# An antibody Fv against a PTS EIIA domain

The starting design is an antibody Fv set against a largely helical face of the PTS EIIA type-2 domain of the multiphosphoryl transfer protein from Xanthomonas campestris pv. campestris.

Target: APVTPDLVRLRATARDKDDAIAQAAQLLVAAGCVAPGYDASMRRREGLANTFLGHGLAIPHGVGEDRHLVRRDGIAVLQLPEGVEWNPGQTTRLVVGIAAQSDTHITLLRRLTRLIQDPAQLEALFTTDDPAVIVAALTGD

Starting design: VH: QITLKESGPTLVKPTQTLTLTCTFSGFSLSNLFLAVSWIRQPPGKALEWLASIFGDDYKGYNPSLKSRLTVTKDTSKNQVVLTMTNMDPVDTATYYCARENFLGLDYWGQGTLVTVSS VL: DIQMTQSPSSLSTSVGDRVTITCRASQDNMNFVAWYQQKPGKAPKLLIYDASKLASGVASRFSGSGSGTDFTFTISSLQPEDVATYFCQQILIVRVTFGQGTKLEIK

Predicted complex (target, then binder):
Amino acid sequence: APVTPDLVRLRATARDKDDAIAQAAQLLVAAGCVAPGYDASMRRREGLANTFLGHGLAIPHGVGEDRHLVRRDGIAVLQLPEGVEWNPGQTTRLVVGIAAQSDTHITLLRRLTRLIQDPAQLEALFTTDDPAVIVAALTGD
Amino acid sequence: QITLKESGPTLVKPTQTLTLTCTFSGFSLSNLFLAVSWIRQPPGKALEWLASIFGDDYKGYNPSLKSRLTVTKDTSKNQVVLTMTNMDPVDTATYYCARENFLGLDYWGQGTLVTVSS
Amino acid sequence: DIQMTQSPSSLSTSVGDRVTITCRASQDNMNFVAWYQQKPGKAPKLLIYDASKLASGVASRFSGSGSGTDFTFTISSLQPEDVATYFCQQILIVRVTFGQGTKLEIK
Repeated sequence: APVTPDLVRLRATARDKDDAIAQAAQLLVAAGCVAPGYDASMRRREGLANTFLGHGLAIPHGVGEDRHLVRRDGIAVLQLPEGVEWNPGQTTRLVVGIAAQSDTHITLLRRLTRLIQDPAQLEALFTTDDPAVIVAALTGD
Repeated sequence: QITLKESGPTLVKPTQTLTLTCTFSGFSLSNLFLAVSWIRQPPGKALEWLASIFGDDYKGYNPSLKSRLTVTKDTSKNQVVLTMTNMDPVDTATYYCARENFLGLDYWGQGTLVTVSS
Repeated sequence: DIQMTQSPSSLSTSVGDRVTITCRASQDNMNFVAWYQQKPGKAPKLLIYDASKLASGVASRFSGSGSGTDFTFTISSLQPEDVATYFCQQILIVRVTFGQGTKLEIK
């Protein structure tokens, strides 16, 4: 499974977007999903076209040319109760960092689309103190 | 107003390569939650998915036809292009492009009939 | 192989009747199932997505249900304008698979 409790950081704070991306990348590194330096790839990808999805969600991920840095599929989740400004006027409360060698990100996007249709479930992810709630939402359990 | 329209040849000869263009408006594939899919339907028969292209340029192909299909996009022109090689009379069908919102195909073009015959 | 098996292939019934069409997926698709209506000479129209959710602007007599591998589409009271071919569709990651269709006619 590409998301596990050790890839979830609850009740985090981030100084800015770059700090949030760095924290998501650190989770991926610590879990063995990516090589060190993946944060630079994620920041470069964000600069090409930002990954804010609306609804308090962002999905930072690396550029395609850095796929060699991905060792196995992984999805890191950073819960930001106080949020972080992603773009002017746009606040992210859940950062979903993606490392993918396969079509894992498409599955994630489908689940997030379903999740956006349910504001109460989405709010539960922003406020839960149980990483299993986030894992279950992103894996379909 | 969301619209999609297929364009390209309506008659091709066996062995030729078919190239179809989907031109759309009212949305952009810069949106990571959208894709454009190609579907065909032989006269009187079922719908058959051919390929999809996502906003991040990820591509999916029908495995039985994958060696014959290529899908590309030009996000700035709101166009998606399907290429299908080695056409055969059994490929005679109406070809549709449609928008996928990750839960379903919510907007469809009117379709274009492509006839493959000598 | 990944398939959606749709039944019946055709159905003839009366205005006001309840119509039921079923699809069975060859494997669990996490309920990424949609249903489409197609009138002669027209492109398909999305009616139901996510197995059970009604698309915008679609009449409430249409509904969908099911989970796992078994899915059902229902018209609670058939209207003359509902004469069409109906398709189920699953999405499994990137792969889109349609059922073979059900042609619905009025007696």

The heavy chain covers hydrophobic ground, including target Leu53, Ile106 and Leu109. Nearby, heavy-chain Glu100 forms a salt bridge with target Arg110, and light-chain Asp50 forms another with target Arg114. Numbering runs sequentially along each chain.

All structures and outcomes here are computed predictions, with no affinity measurements behind them. Each trial modifies the best variant so far, called the working design, and only swaps that improve on it are kept.

## 1. Heavy-chain Tyr58Phe and Phe102Gly

For Tyr58Phe with Phe102Gly, the predicted effect on binding is about nil. Phe58 keeps the tyrosine's contacts with target Asp103, His105 and Ile106, suggesting that the hydroxyl is dispensable. Gly102 only grazes target Arg110 and Thr113, though heavy-chain Leu103 gains contacts nearby.

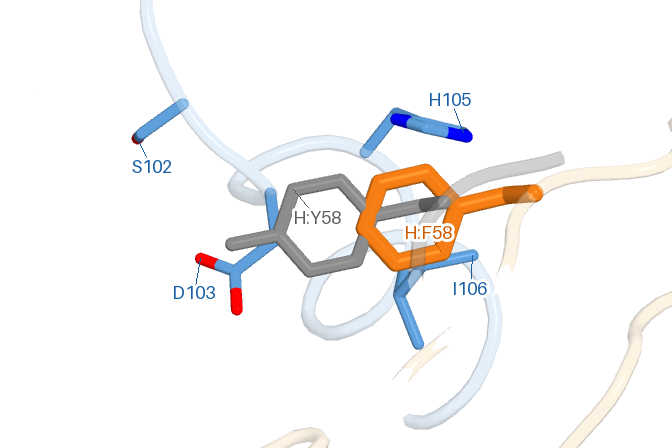
Heavy-chain Tyr58Phe near target Asp103, His105 and Ile106, with the old side chain gray, the new one orange and target residues blue. Dashes in these pictures mark polar contacts in a single prediction; the text follows the consensus of the predictions, so the two can differ.

## 2. Light-chain Ile91Asn

The thing to know about Ile91Asn is that it greatly weakens the predicted interaction. Isoleucine rests against target Arg110; asparagine keeps that contact and adds hydrogen bonds, while heavy-chain contacts with target Ile59, Leu112 and Thr113 disappear. The new bonds may not repay the cost of burying a polar amide.

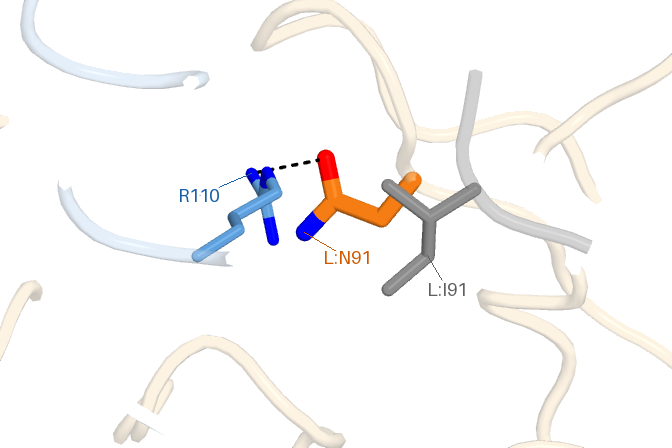
Light-chain Ile91Asn beside target Arg110.

## 3. Heavy-chain Phe54Gln

In this binder, Phe54Gln sharply reduces predicted binding. The phenylalanine lies against target Ile106, a natural pairing of nonpolar surfaces. The variant cannot be placed reliably on the target, so lost hydrophobic packing is only a plausible explanation.

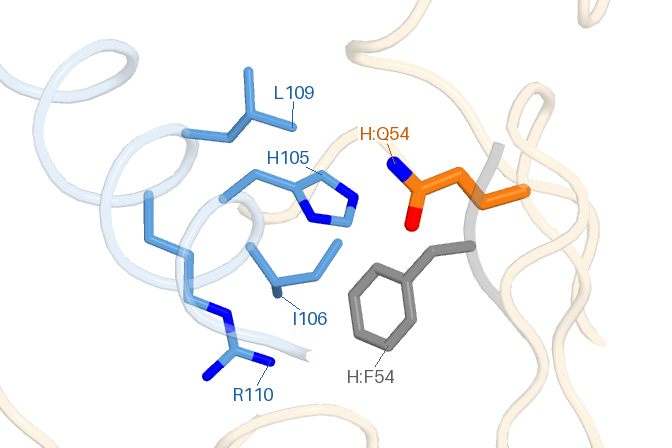
Heavy-chain Phe54Gln with target His105, Ile106, Leu109 and Arg110.

## 4. Heavy-chain Asp56Ser and Glu100Met

Asp56Ser with Glu100Met: a far worse binder, by prediction. Ser56 gives up the hydrogen bond to target His105, and Met100 loses the salt bridge to target Arg110 without finding another steady contact. Leaving that arginine without a countercharge is a likely cost, although neither swap is tested alone.

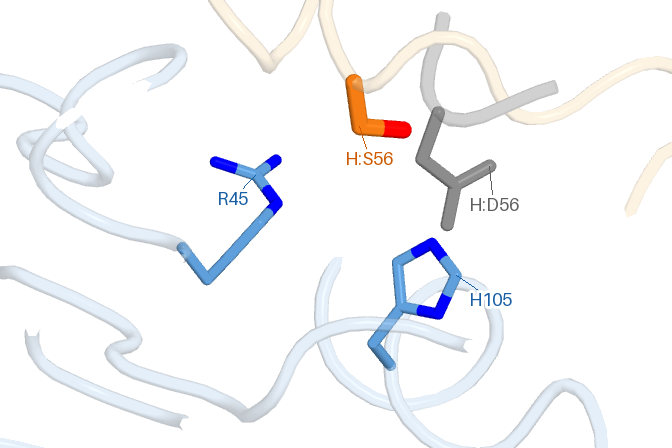
Heavy-chain Asp56Ser with target Arg45 and His105.

## 5. Heavy-chain Phe102Ile and light-chain Met30Asp

Here the swaps are Phe102Ile and Met30Asp, and predicted binding worsens. Ile102 holds target Arg110 but loses the ring's contacts with Leu109 and Thr113. Asp30 keeps the backbone hydrogen bond to target Arg114 and adds salt bridges to it and Arg111. The contacts do not show which swap is responsible.

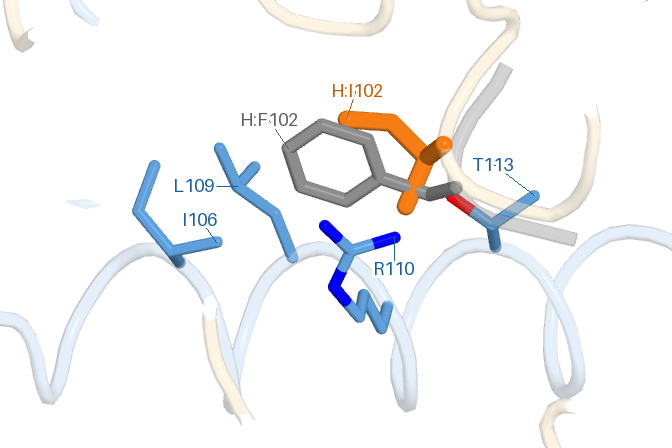
Heavy-chain Phe102Ile with target Leu109, Arg110 and Thr113.

## 6. Heavy-chain Phe102Gly

The computed effect of Phe102Gly alone is roughly neutral. The ring's packing against target Leu109, Arg110 and Thr113 vanishes, but the backbone hydrogen bond to Arg110 survives. A side chain can evidently look well seated yet contribute little on balance.

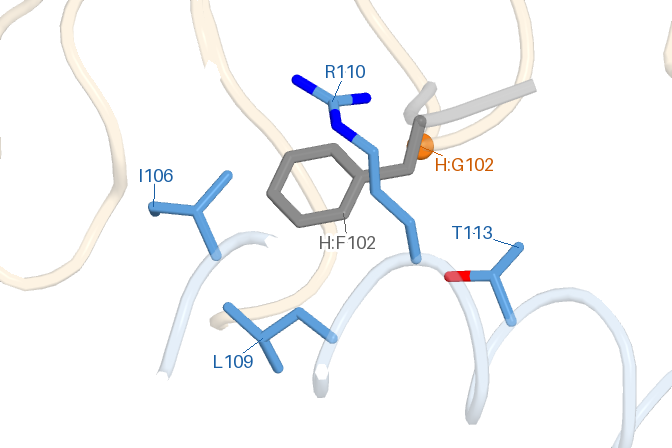
Heavy-chain Phe102Gly with target Leu109, Arg110 and Thr113.

## 7. Heavy-chain Asp56Ser and Tyr58Ile

The point about Asp56Ser with Tyr58Ile is that the pair weakens the modelled interaction. Ser56 again loses the hydrogen bond to target His105. Ile58 still meets target His105 and Ile106 but no longer reaches Asp103, as the longer tyrosine does. Either loss could contribute.

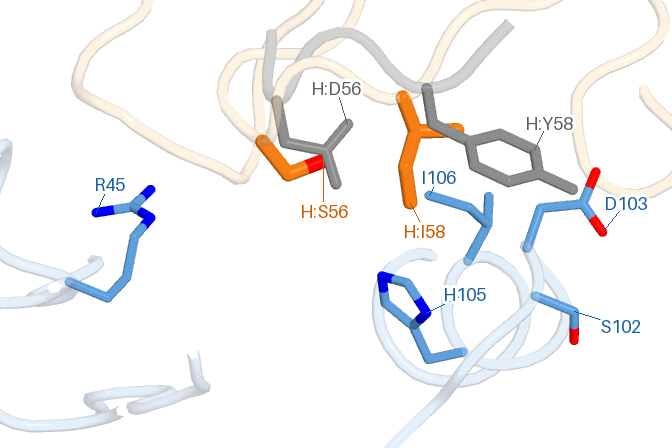
Heavy-chain Tyr58Ile and Asp56Ser with target Arg45, Asp103, His105 and Ile106.

## 8. Heavy-chain Phe54Leu and light-chain Asp50Arg

In this Fv, Phe54Leu with Asp50Arg greatly reduces expected binding. No dependable model of the complex emerges. The swaps remove the ring beside target Ile106 and replace the acidic partner of target Arg114 with a like charge, so poorer packing and repulsion are both possible causes.

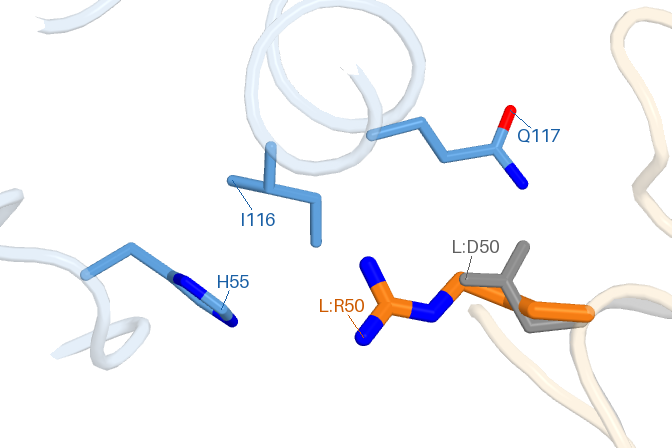
Light-chain Asp50Arg with target His55, Ile116 and Gln117, the old binder overlaid on the new pose.

## 9. Light-chain Phe32Asp

Phe32Asp: little change in predicted binding. A ring lying against target Arg110 and Arg114 gives way to a salt bridge with Arg110, while heavy-chain Glu100 loses its own bridge to that arginine. One acid seems simply to stand in for another. The working design is still the starting one.

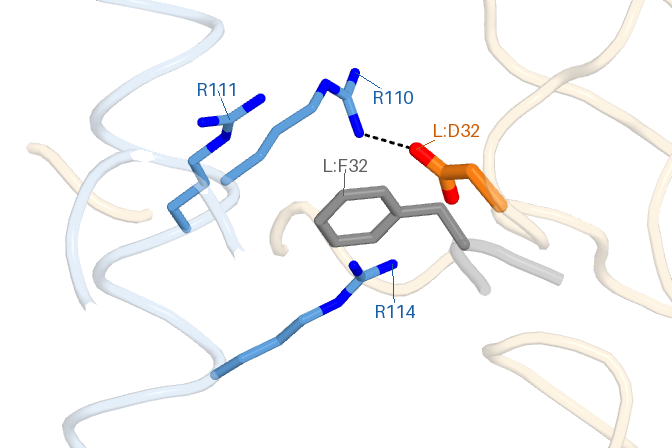
Light-chain Phe32Asp with target Arg110, Arg111 and Arg114.

## 10. Heavy-chain Asp56Phe and light-chain Ile91Phe

With Asp56Phe and Ile91Phe together, predicted binding improves, and both enter the working design. Phe56 loses the hydrogen bond to target His105 and only brushes Arg45. Phe91, like the isoleucine, lies against target Arg110. An aromatic face may suit the arginine's flat, charged group better, but neither swap can be credited separately.

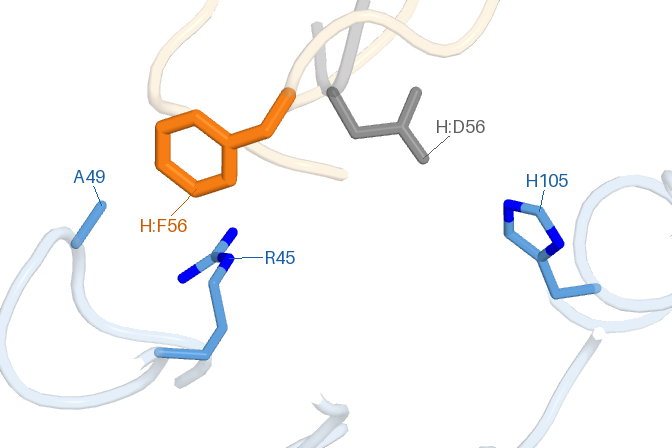
Heavy-chain Asp56Phe with target Arg45, Ala49 and His105.

## 11. Light-chain Ile93Gly

The predicted effect of Ile93Gly is favorable, and it joins the working design. Glycine gives up contact with target Asp103 but keeps the backbone hydrogen bond to Arg110. New hydrogen bonds appear, including light-chain Val94's backbone bond to target Asp103 and one from heavy-chain Tyr58 to target His105. Removing the branched side chain may let the loop settle more comfortably.

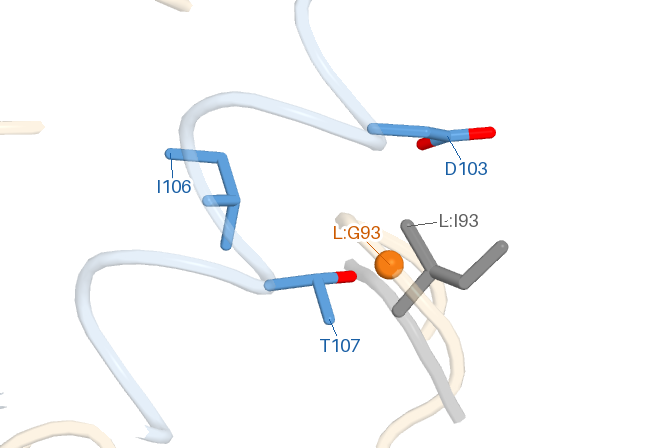
Light-chain Ile93Gly with target Asp103, Ile106 and Thr107.

## 12. Heavy-chain Phe33Leu and Phe102Trp

What matters about Phe33Leu with Phe102Trp is that they weaken the computed interaction. Leu33 retains target Leu53 and Ile116 but loses Thr113, while Trp102 adds target Ile106 to the old contacts. The hydrogen bonds just gained by heavy-chain Tyr58 and light-chain Val94 disappear, perhaps because the bulkier ring shifts the fit.

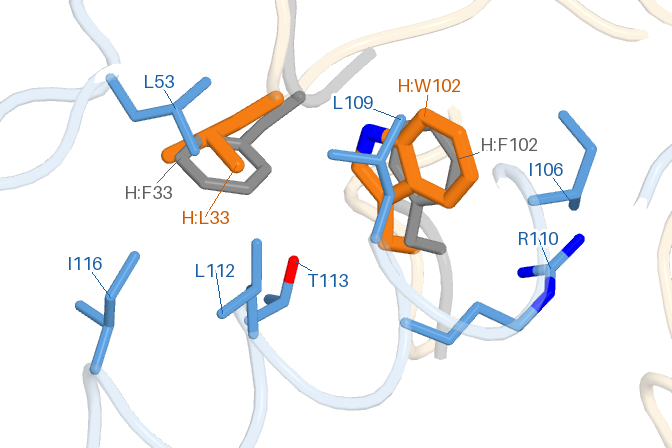
Heavy-chain Phe102Trp and Phe33Leu with target Leu53, Ile106, Arg110, Thr113 and Ile116.

## 13. Heavy-chain Phe33Leu and Glu100Asp

In this binder, Phe33Leu with Glu100Asp slightly boosts predicted binding, and both are kept. Leu33 stays on target Leu53 and exchanges Thr113 and Ile116 for Leu109. The shorter Asp100 preserves the salt bridge to target Arg110, and heavy-chain Phe56 now reaches target Ile98. Several hydrogen bonds are lost, so the small gain has no clear single source.

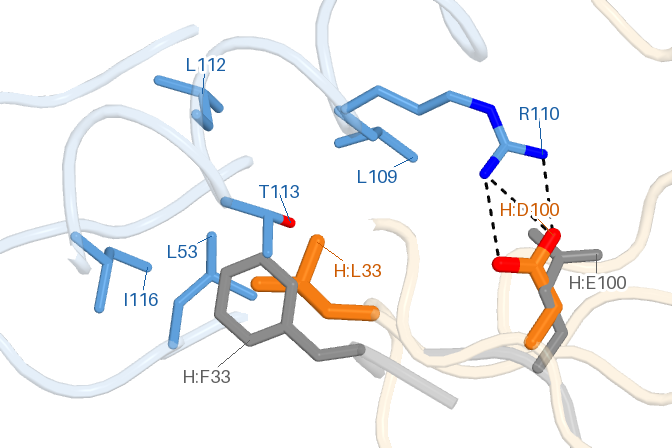
Heavy-chain Phe33Leu and Glu100Asp with target Leu53, Leu109, Arg110, Thr113 and Ile116.

## 14. Heavy-chain Tyr58Asp and light-chain Val94Ser

Tyr58Asp with Val94Ser: no appreciable change in modelled binding. Asp58 lets go of target Asp103 and Ile106 but hydrogen-bonds to His105, and Ser94 adds a hydrogen bond to target Asp103. These polar gains may offset lost packing, including that of heavy-chain Phe56 against target Ile59, His61 and Ile98.

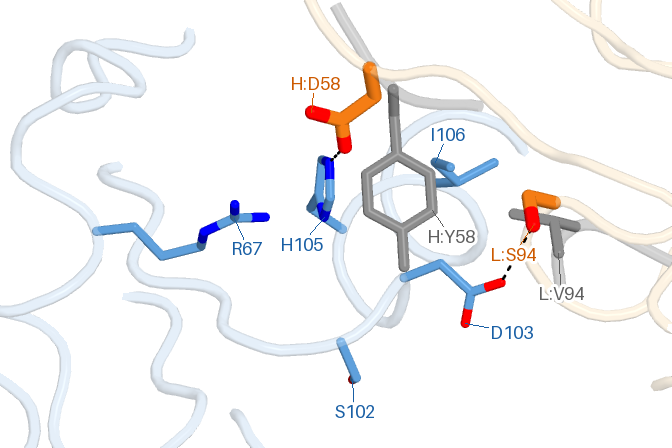
Heavy-chain Tyr58Asp and light-chain Val94Ser with target Asp103, His105 and Ile106.

## 15. Light-chain Val94Ser

When Val94Ser is the only swap, predicted binding holds. Serine keeps valine's backbone hydrogen bond to target Asp103, adds one through its hydroxyl, and shifts its packing to target Ile106. The extra bond may merely replace one with water. The working design keeps valine.

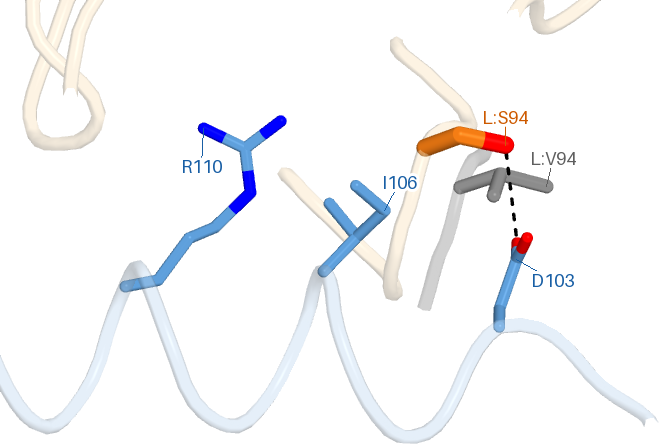
Light-chain Val94Ser with target Asp103, Ile106 and Arg110.

## 16. Heavy-chain Phe56Asp and light-chain Met30Asp

For Phe56Asp with Met30Asp, the expected effect on binding is essentially null. Phe56 by now covers target Ile59, His61, Ile98, His105 and Leu109, whereas aspartate offers only a hydrogen bond to His105. Asp30 trades packing against target Thr107 and Arg111 for salt bridges to Arg111 and Arg114. The changes may cancel, or each may matter little.

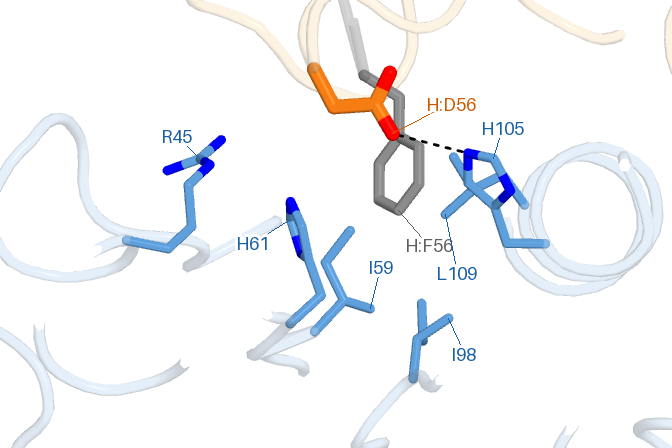
Heavy-chain Phe56Asp with target Ile59, His61, Ile98, His105 and Leu109.

## 17. Light-chain Lys53Trp

The thing to note about Lys53Trp is that it weakens the predicted interaction. Neither residue touches the target steadily. Elsewhere, light-chain Phe32 loses target Arg111 and light-chain Val94 loses its bond to target Asp103, but light-chain Gly93 gains backbone hydrogen bonds. These contacts do not explain the decline.

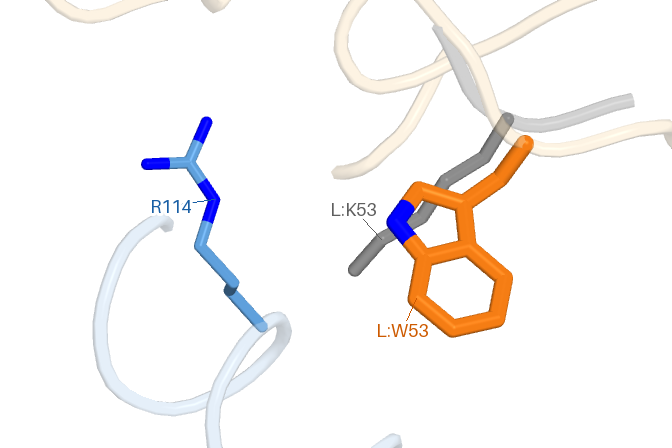
Light-chain Lys53Trp with target Arg114.

## What this target wants

The best design is the working design from trial 13, predicted to bind far better than the start. It carries heavy-chain Phe33Leu, Asp56Phe and Glu100Asp with light-chain Ile91Phe and Ile93Gly.

Final design: VH: QITLKESGPTLVKPTQTLTLTCTFSGFSLSNLLLAVSWIRQPPGKALEWLASIFGFDYKGYNPSLKSRLTVTKDTSKNQVVLTMTNMDPVDTATYYCARDNFLGLDYWGQGTLVTVSS VL: DIQMTQSPSSLSTSVGDRVTITCRASQDNMNFVAWYQQKPGKAPKLLIYDASKLASGVASRFSGSGSGTDFTFTISSLQPEDVATYFCQQFLGVRVTFGQGTKLEIK

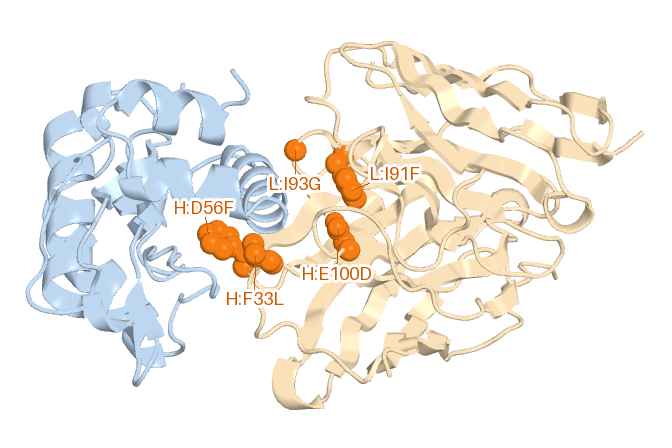
The final complex, with the target pale blue, the binder pale orange and side chains that differ from the start as orange spheres.

The predictions favor a binder that meets the target's arginines with both charge and nonpolar surface. Target Arg110 takes an acid, here at heavy-chain 100, and a hydrophobic neighbor at light-chain 91, phenylalanine in the best design. Target Arg114 pairs with light-chain Asp50.

On the hydrophobic ground, they favor keeping heavy-chain Phe54 against target Ile106. Leucines at heavy-chain 32 and 33 cover target Leu53, and rings at heavy-chain 56 and 58 flank target His105, although each ring can yield to aspartate alongside another swap. Glycine is favored over isoleucine at light-chain 93, and heavy-chain 102 can do without its ring.

The predictions argue against polar amides at heavy-chain 54 and light-chain 91, against tryptophan at light-chain 53 and, from paired swaps only, against leaving target Arg110 or Arg114 without an acidic partner. Extra hydrogen bonds or salt bridges do not by themselves signal stronger predicted binding.